The target is a DUF2693 domain-containing protein from Alistipes: MDNERLIRILTKKLRDKYNLTYWPLRLDVENAVNEALQQTDELDNLLIQLRTRAVRFSYRKQDGTFREAFGTLKPCLPEEYRAGSKSRSRSTNDCVHYFDLERNAWRCFCPENFITVHELP

The starting design is a 74-residue minibinder: MKGLKSISISAVPDDNDPGDREVRLNVEWVDGKEDKKLLKKYSKIFNEYMHEAAAKGTVSNKSFLKYFKKKIAQ

Backbone model:
């Protein structure tokens, strides 16, 4: 694992922005990068599974509470989904999108709120 | 498009669970006159787009509009 260049660049950017000392900051940055990479890896595994089957997984909602969802991205889902709706919203970019089989709706959550995939028995 | 004034997708708070988000198709009609046949057609295009784009991680209003324009031009 060679994330040395990323950690160095990120540490220097944050050091300069917040006027901090390099070495103490670098330890925190390294830990955050490693944790984020593991979380990203688990999220990638969710996405792989969603493409092939229904998956039970959890994420944190915008209000801080948890949602346990059952969803999929399989291409053979129902052809009709929603009739007419009133526009009133904000776009959210860079979210994870899935079809919620319990709510019968496309839903999304922010990647940083992903918690885990639940293994089937 | 004579009946269609604008179309977009967005993430909105769910009506029954506001902390959770639903992806919705937004359609604005010329003179506010909704066309149910066109809405059904547009909803089908939306679902087709979502199946492809969600799997690729590329869902956005901009990419939806490009996909929609291409499908309507056929």
């Amino acid at each position: 694992m060679d994330n040395e260049r990323l950690i160095r660049i990120l540490t220097k950017k944050l050091r300069d922005k917040y006027n901090l000392t390099y070495w103490p900051l670098r330890l925190d940055v390294e830990n955050a990068v490693n944790e984020a990479l593991q979380q990203t890896d688990e999220l990638d595994n969710l996405l792989i599974q969603l493409r092939t089957r229904a998956v039970r997984f959890s994420y944190r909602k915008q209000d801080g509470t948890f949602r346990e969802a059952f969803g999929t991205l399989k291409p053979c889902l129902p052809e009709e989904y929603r009739a007419g709706s009133k526009s009133r919203s904000r776009s959210t970019n860079d979210c994870v999108h899935y079809f919620d089989l319990e709510r019968n709706a496309w839903r999304c959550f922010c990647p940083e709120n992903f918690i885990t995939v639940h293994e089937l028995p | 498009m004579k009946g269609l004034k604008s179309i977009s997708i967005s993430a909105v708070p769910d009506d029954n669970d506001p902390g959770d988000r639903e992806v919705r198709l937004n359609v604005e009609w010329v003179d506010g006159k909704e066309d149910k046949k066109l809405l059904k057609k547009y909803s089908k295009i939306f679902n087709e787009y979502m199946h492809e784009a969600a799997a690729k991680g590329t869902v956005s209003n901009k990419s939806f509009l490009k996909y929609f324009k291409k499908k309507i031009a056929q």

The site centers on the target strand from Ala105 to Cys108 and a long loop running from Leu73 to Asn93. The binder's second strand pairs with that strand through Arg21 and Val23, while its first helix covers target His97 and Trp106. An acidic binder loop, carrying Asp14, Asp17 and Asp20, meets target Lys61, Arg67, Arg103 and Arg107. All structures here are computed, and each swap's effect is inferred from the modelled interface rather than measured.

Trial 1 combines Gly3Lys with Arg21Met and is predicted to improve binding. Met21 keeps the backbone hydrogen bond to target Cys108 and still touches Gln62, while position 3 makes no lasting contact in either form. Removing a positive charge near a basic surface may help, though the contacts offer no clear explanation. Both swaps are carried forward.

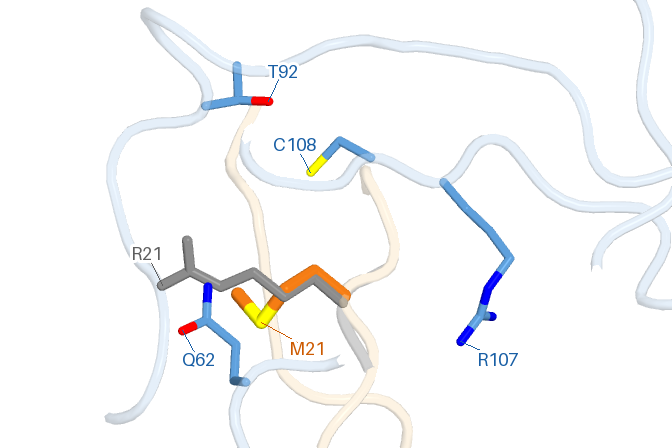
Arg21Met, with the old side chain in gray, the new one in orange, and target Gln62, Arg107 and Cys108 in blue. Dashes in these pictures mark polar contacts in a single prediction; the discussion ignores those that don't recur across predictions.

In trial 2, Ala54Leu with Asn61Thr is predicted to be deleterious. The leucine, on the first helix, reaches beyond target His97 to Leu73 and Trp106, but neighboring Ala55 loses its hold on target Arg51, so the added bulk may displace the helix. Thr61, on the second helix, gives up only a glancing contact with target Asn93.

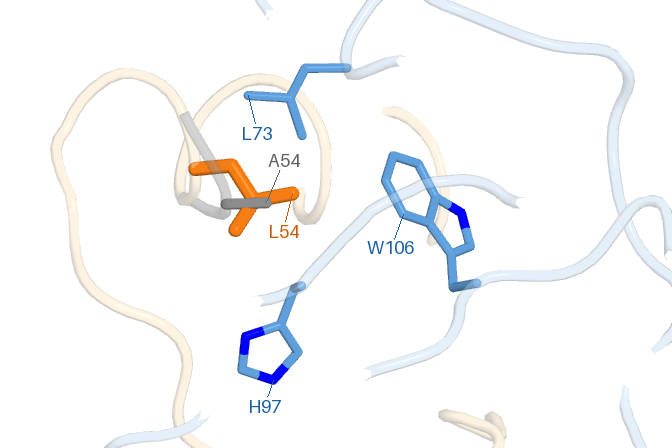
Ala54Leu with target Leu73, His97 and Trp106.

Trial 3 pairs Glu22Tyr with Ala54Leu, and the calculation strongly disfavors it. On the second strand, tyrosine cannot replace Glu22's salt bridge to target Arg82. The binder is no longer placed reliably, however, so there are no new contacts to interpret.

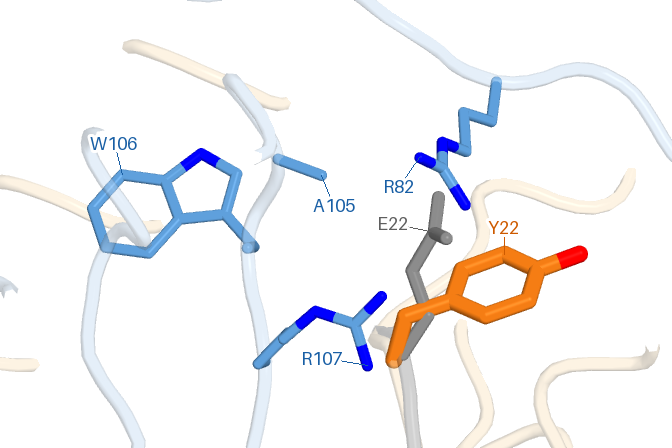
Glu22Tyr with target Arg82 and Ala105 to Arg107.

Asp17Leu and Glu22Arg, in trial 4, are predicted to impair binding. Leu17 trades a salt bridge with target Lys61 for packing against Arg67, and Arg22 lies against target Arg82, now like charge against like. Losing two acids on this basic surface is a plausible cause.

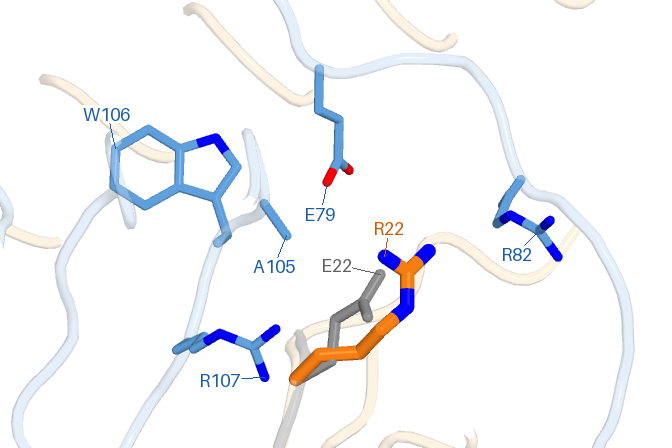
Glu22Arg with target Glu79, Arg82 and Arg107.

Trial 5, Pro13Asp with Asp15Ser, is disfavored. Pro13, on the first strand, rests against target Arg88, which both new residues merely graze. Binder Gly19 also loses its backbone hydrogen bond to target Gln62, suggesting that the acidic loop has shifted.

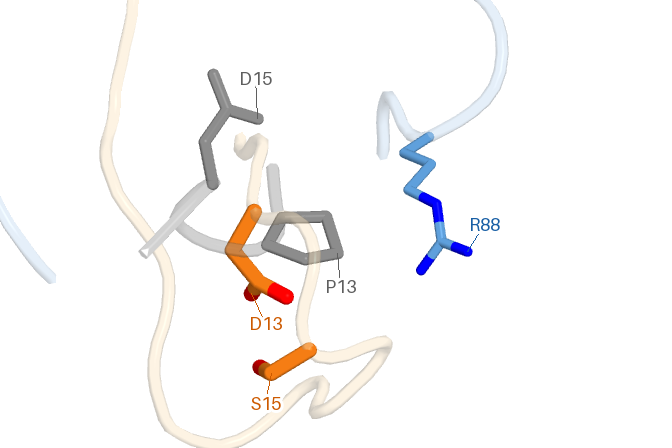
Pro13Asp and Asp15Ser with target Arg88.

For trial 6, Val23Ile and Met50Val are predicted to be strongly deleterious. The original side chains converge on target Trp106 from strand and helix, and Met50 also touches His97. Enlarging one while shortening the other may spoil a close fit, but the resulting complex is too uncertain to tell.

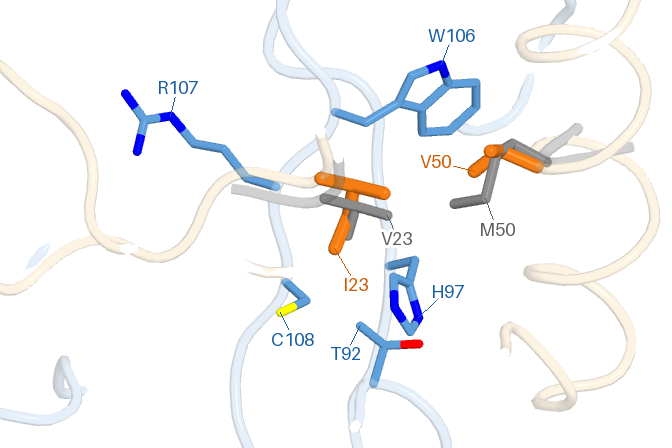
Val23Ile and Met50Val with target His97, Trp106 and Cys108.

Trial 7 brings in Pro13Glu and Ala54His, which are predicted to impair binding severely. Glu13 only brushes target Arg88, and His54 leaves target His97 for Arg51 and Leu73. Binder Ala11 and Asp17 lose packing too, so the disturbance appears to spread across the interface.

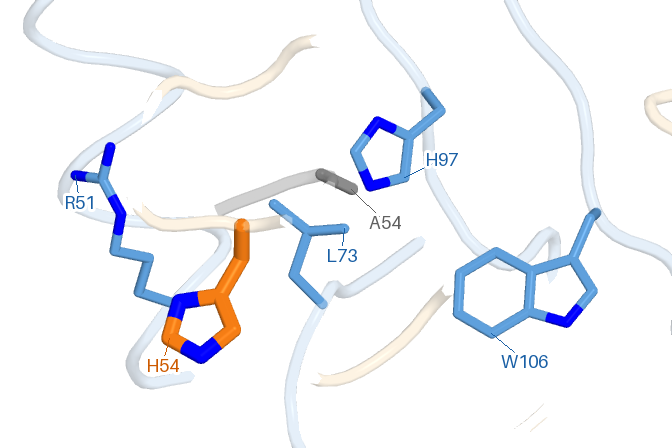
Ala54His with target Arg51, Leu73 and His97.

The calculation strongly disfavors trial 8, Ala11Leu with Val59Phe. Ala11 makes a backbone hydrogen bond with target Arg90 and sits against Thr92, while Val59, in a loop, touches target His97. Either spot may lack room for a larger residue, though no dependable arrangement emerges to confirm this.

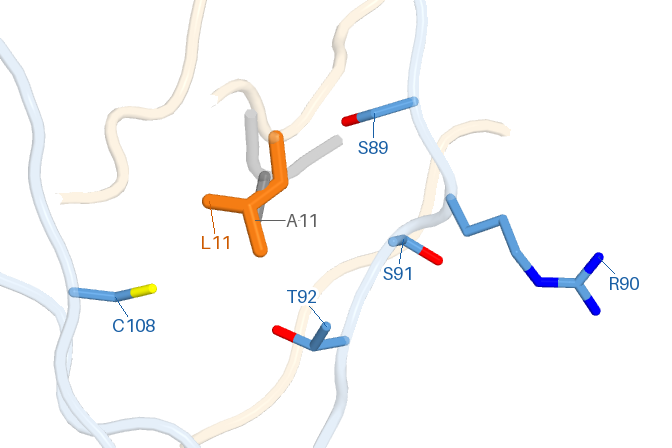
Ala11Leu with target Ser89 to Thr92.

In trial 9, Arg24Glu with Ala54Leu is predicted to impair binding. Glu24, on the second strand, removes a like-charge pairing with target Arg82 but forfeits a hydrogen bond to the Ala83 backbone. Leu54 again reaches target Leu73 and Trp106, and Ala55 again loses packing against target Arg51. That recurrence casts suspicion on the leucine without isolating it.

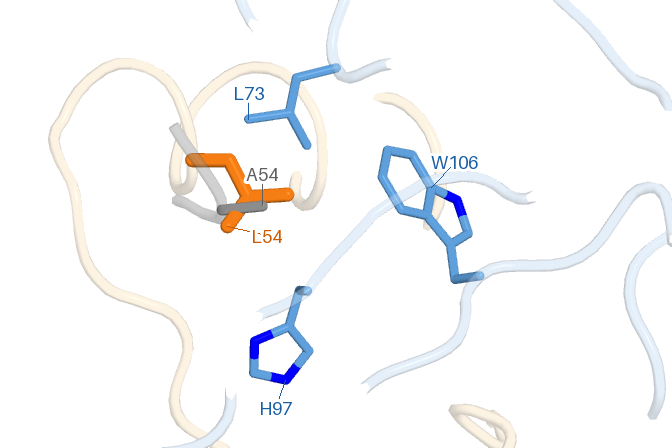
Ala54Leu with target Leu73, His97 and Trp106.

Trial 10, Glu22Val with Val27Phe, is predicted to be deleterious. Phe27 finds a new contact with target Ala83, but Val22 exchanges the salt bridge to target Arg82 for packing against Arg107. Next door, Met21 loses its backbone bond to target Cys108, and weaker strand pairing may outweigh the gain.

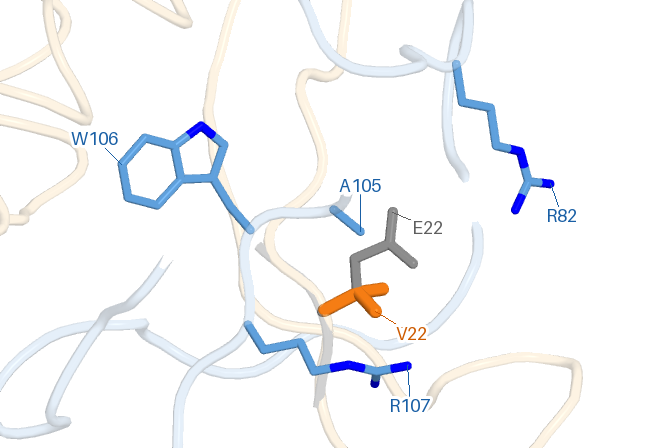
Glu22Val with target Arg82, Ala105 and Arg107.

Lys44Arg and His51Phe, in trial 11, are predicted to be neutral and are not kept. On the first helix, Phe51 gives up a hydrogen bond to the target Lys74 backbone and spreads onto Leu73 and Leu77, while position 44 still only skims target Glu79. The extra nonpolar contact may offset the losses, which include Glu22's salt bridge.

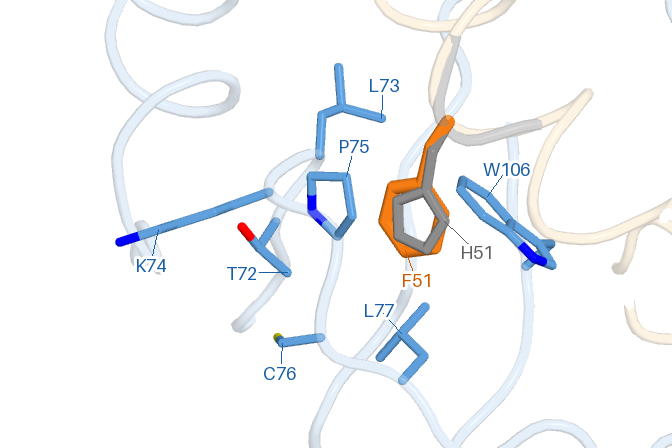
His51Phe with target Leu73 to Leu77 and Trp106.

Trial 12 joins Asp20Glu to Lys44Phe and is disfavored. Glu20 preserves the hydrogen bond to target Tyr59 and the salt bridges to Arg67 and Arg107, but binder Asp17 loses packing against target Lys61. Phe44 scarcely reaches target Tyr81. The longer acid may strain the loop, or the new ring may be left exposed.

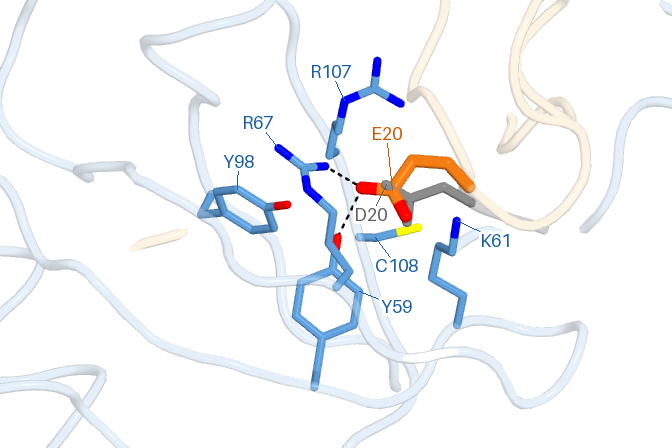
Asp20Glu with target Tyr59, Lys61, Arg67 and Arg107.

In trial 13, Arg24Phe with Ser43Val is predicted to be beneficial. Phe24 removes the positive charge beside target Arg82 and lies along the loop from there to Lys86, while binder Leu25 gains a backbone hydrogen bond to target Gly84. Val43, on the first helix, keeps target Tyr81 and adds Glu80. These nonpolar side chains probably help the loop settle against the binder, and the pair joins the best design so far.

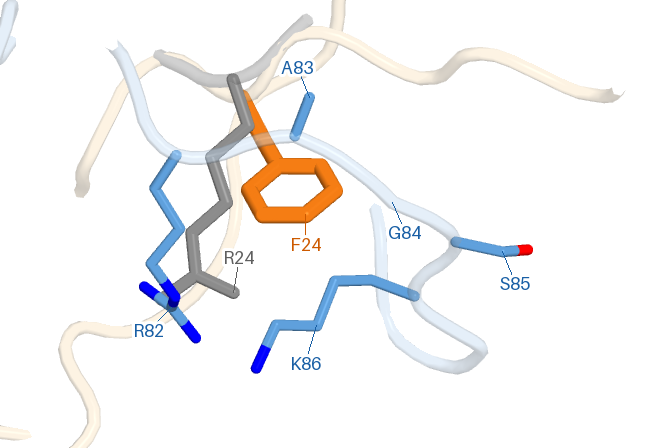
Arg24Phe with target Arg82 to Lys86.

Trial 14, Ser8Gly with Asn47Trp, is predicted to impair binding. On the first helix, Trp47 replaces a hydrogen bond to target Trp106 with one to the Cys76 backbone, and nestles among Pro78, Tyr81, Phe99 and Trp106. These richer contacts do not explain the result. Position 8 stays clear of the target, though glycine could loosen the binder's first strand.

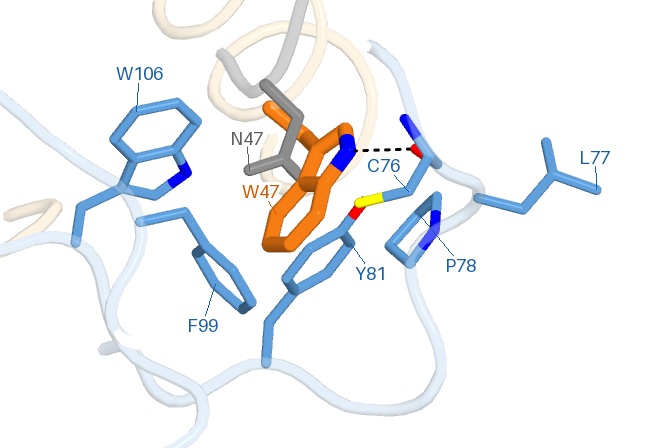
Asn47Trp with target Cys76, Pro78, Tyr81, Phe99 and Trp106.

Trial 15, Asn47Trp with His51Met, is predicted to improve binding. Trp47 occupies the same largely nonpolar pocket, now also touching target Pro75 and Leu77. One helical turn away, Met51 loses histidine's hydrogen bond but stays against target Lys74, Pro75 and Trp106. Flexible methionine may accommodate the tryptophan, or retaining Ser8 may be what separates this from trial 14. Both swaps are carried forward.

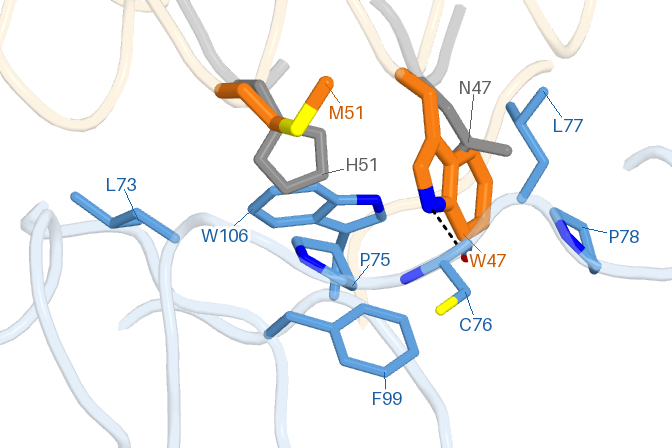
Asn47Trp and His51Met with target Pro75 to Pro78, Phe99 and Trp106.

In trial 16, Met21Arg with Val43Gly is predicted to be neutral, so the best design so far stands. Arg21 keeps the backbone bond to target Cys108 and adds packing there, while Gly43 loses target Pro78 and most of its contact with Tyr81. Salt bridges regained by binder Asp17 and Glu22 may compensate.

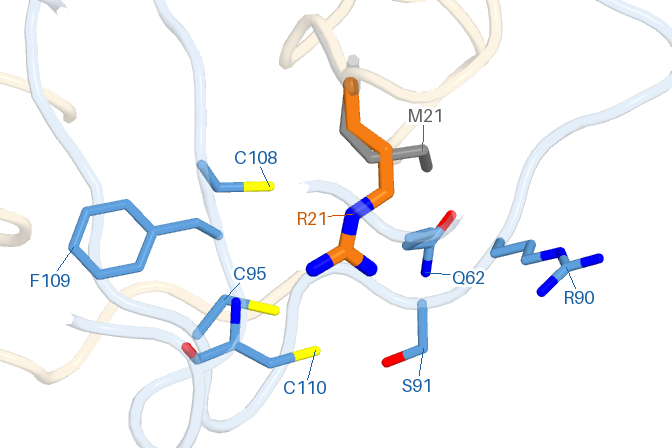
Met21Arg with target Gln62, Arg90 and Cys108.

The overall best design comes from trial 15 and is strongly favored over the start by the calculation, with a confidently predicted interface. It carries Gly3Lys, Arg21Met, Arg24Phe, Ser43Val, Asn47Trp and His51Met: MKKLKSISISAVPDDNDPGDMEVFLNVEWVDGKEDKKLLKKYVKIFWEYMMEAAAKGTVSNKSFLKYFKKKIAQ

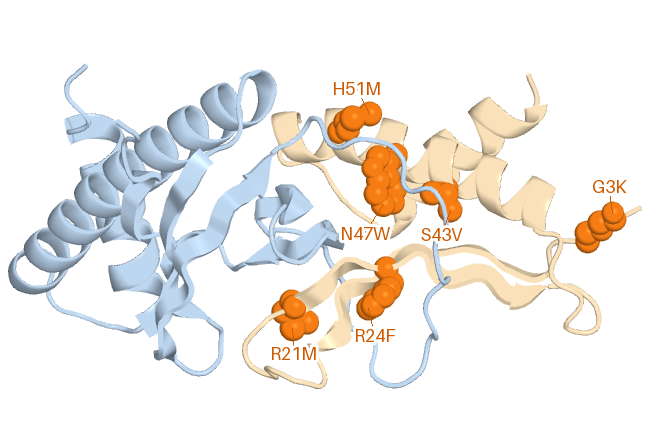
The final complex, with the target in pale blue, the binder in pale orange, and side chains that differ from the start as orange spheres.

For this target, the predictions favor a binder strand whose backbone pairs with target Cys108, Trp106 and Gly84 through positions 21, 23 and 25, with valine at 23 and an aromatic residue at 24. They favor a nonpolar helix face, made of Val43, Phe46, Trp47, Met50 and Met51, over target Pro75, Tyr81 and Trp106. Opposite the target's basic patch, they favor keeping aspartates at 14, 17 and 20. Designs that enlarge binder Ala54 or replace Pro13 or Glu22 are consistently disfavored, and single trials caution against more bulk at 11 and 59 or glycine at 8. Because the swaps come in pairs, these preferences are firmer for the combinations than for any one residue.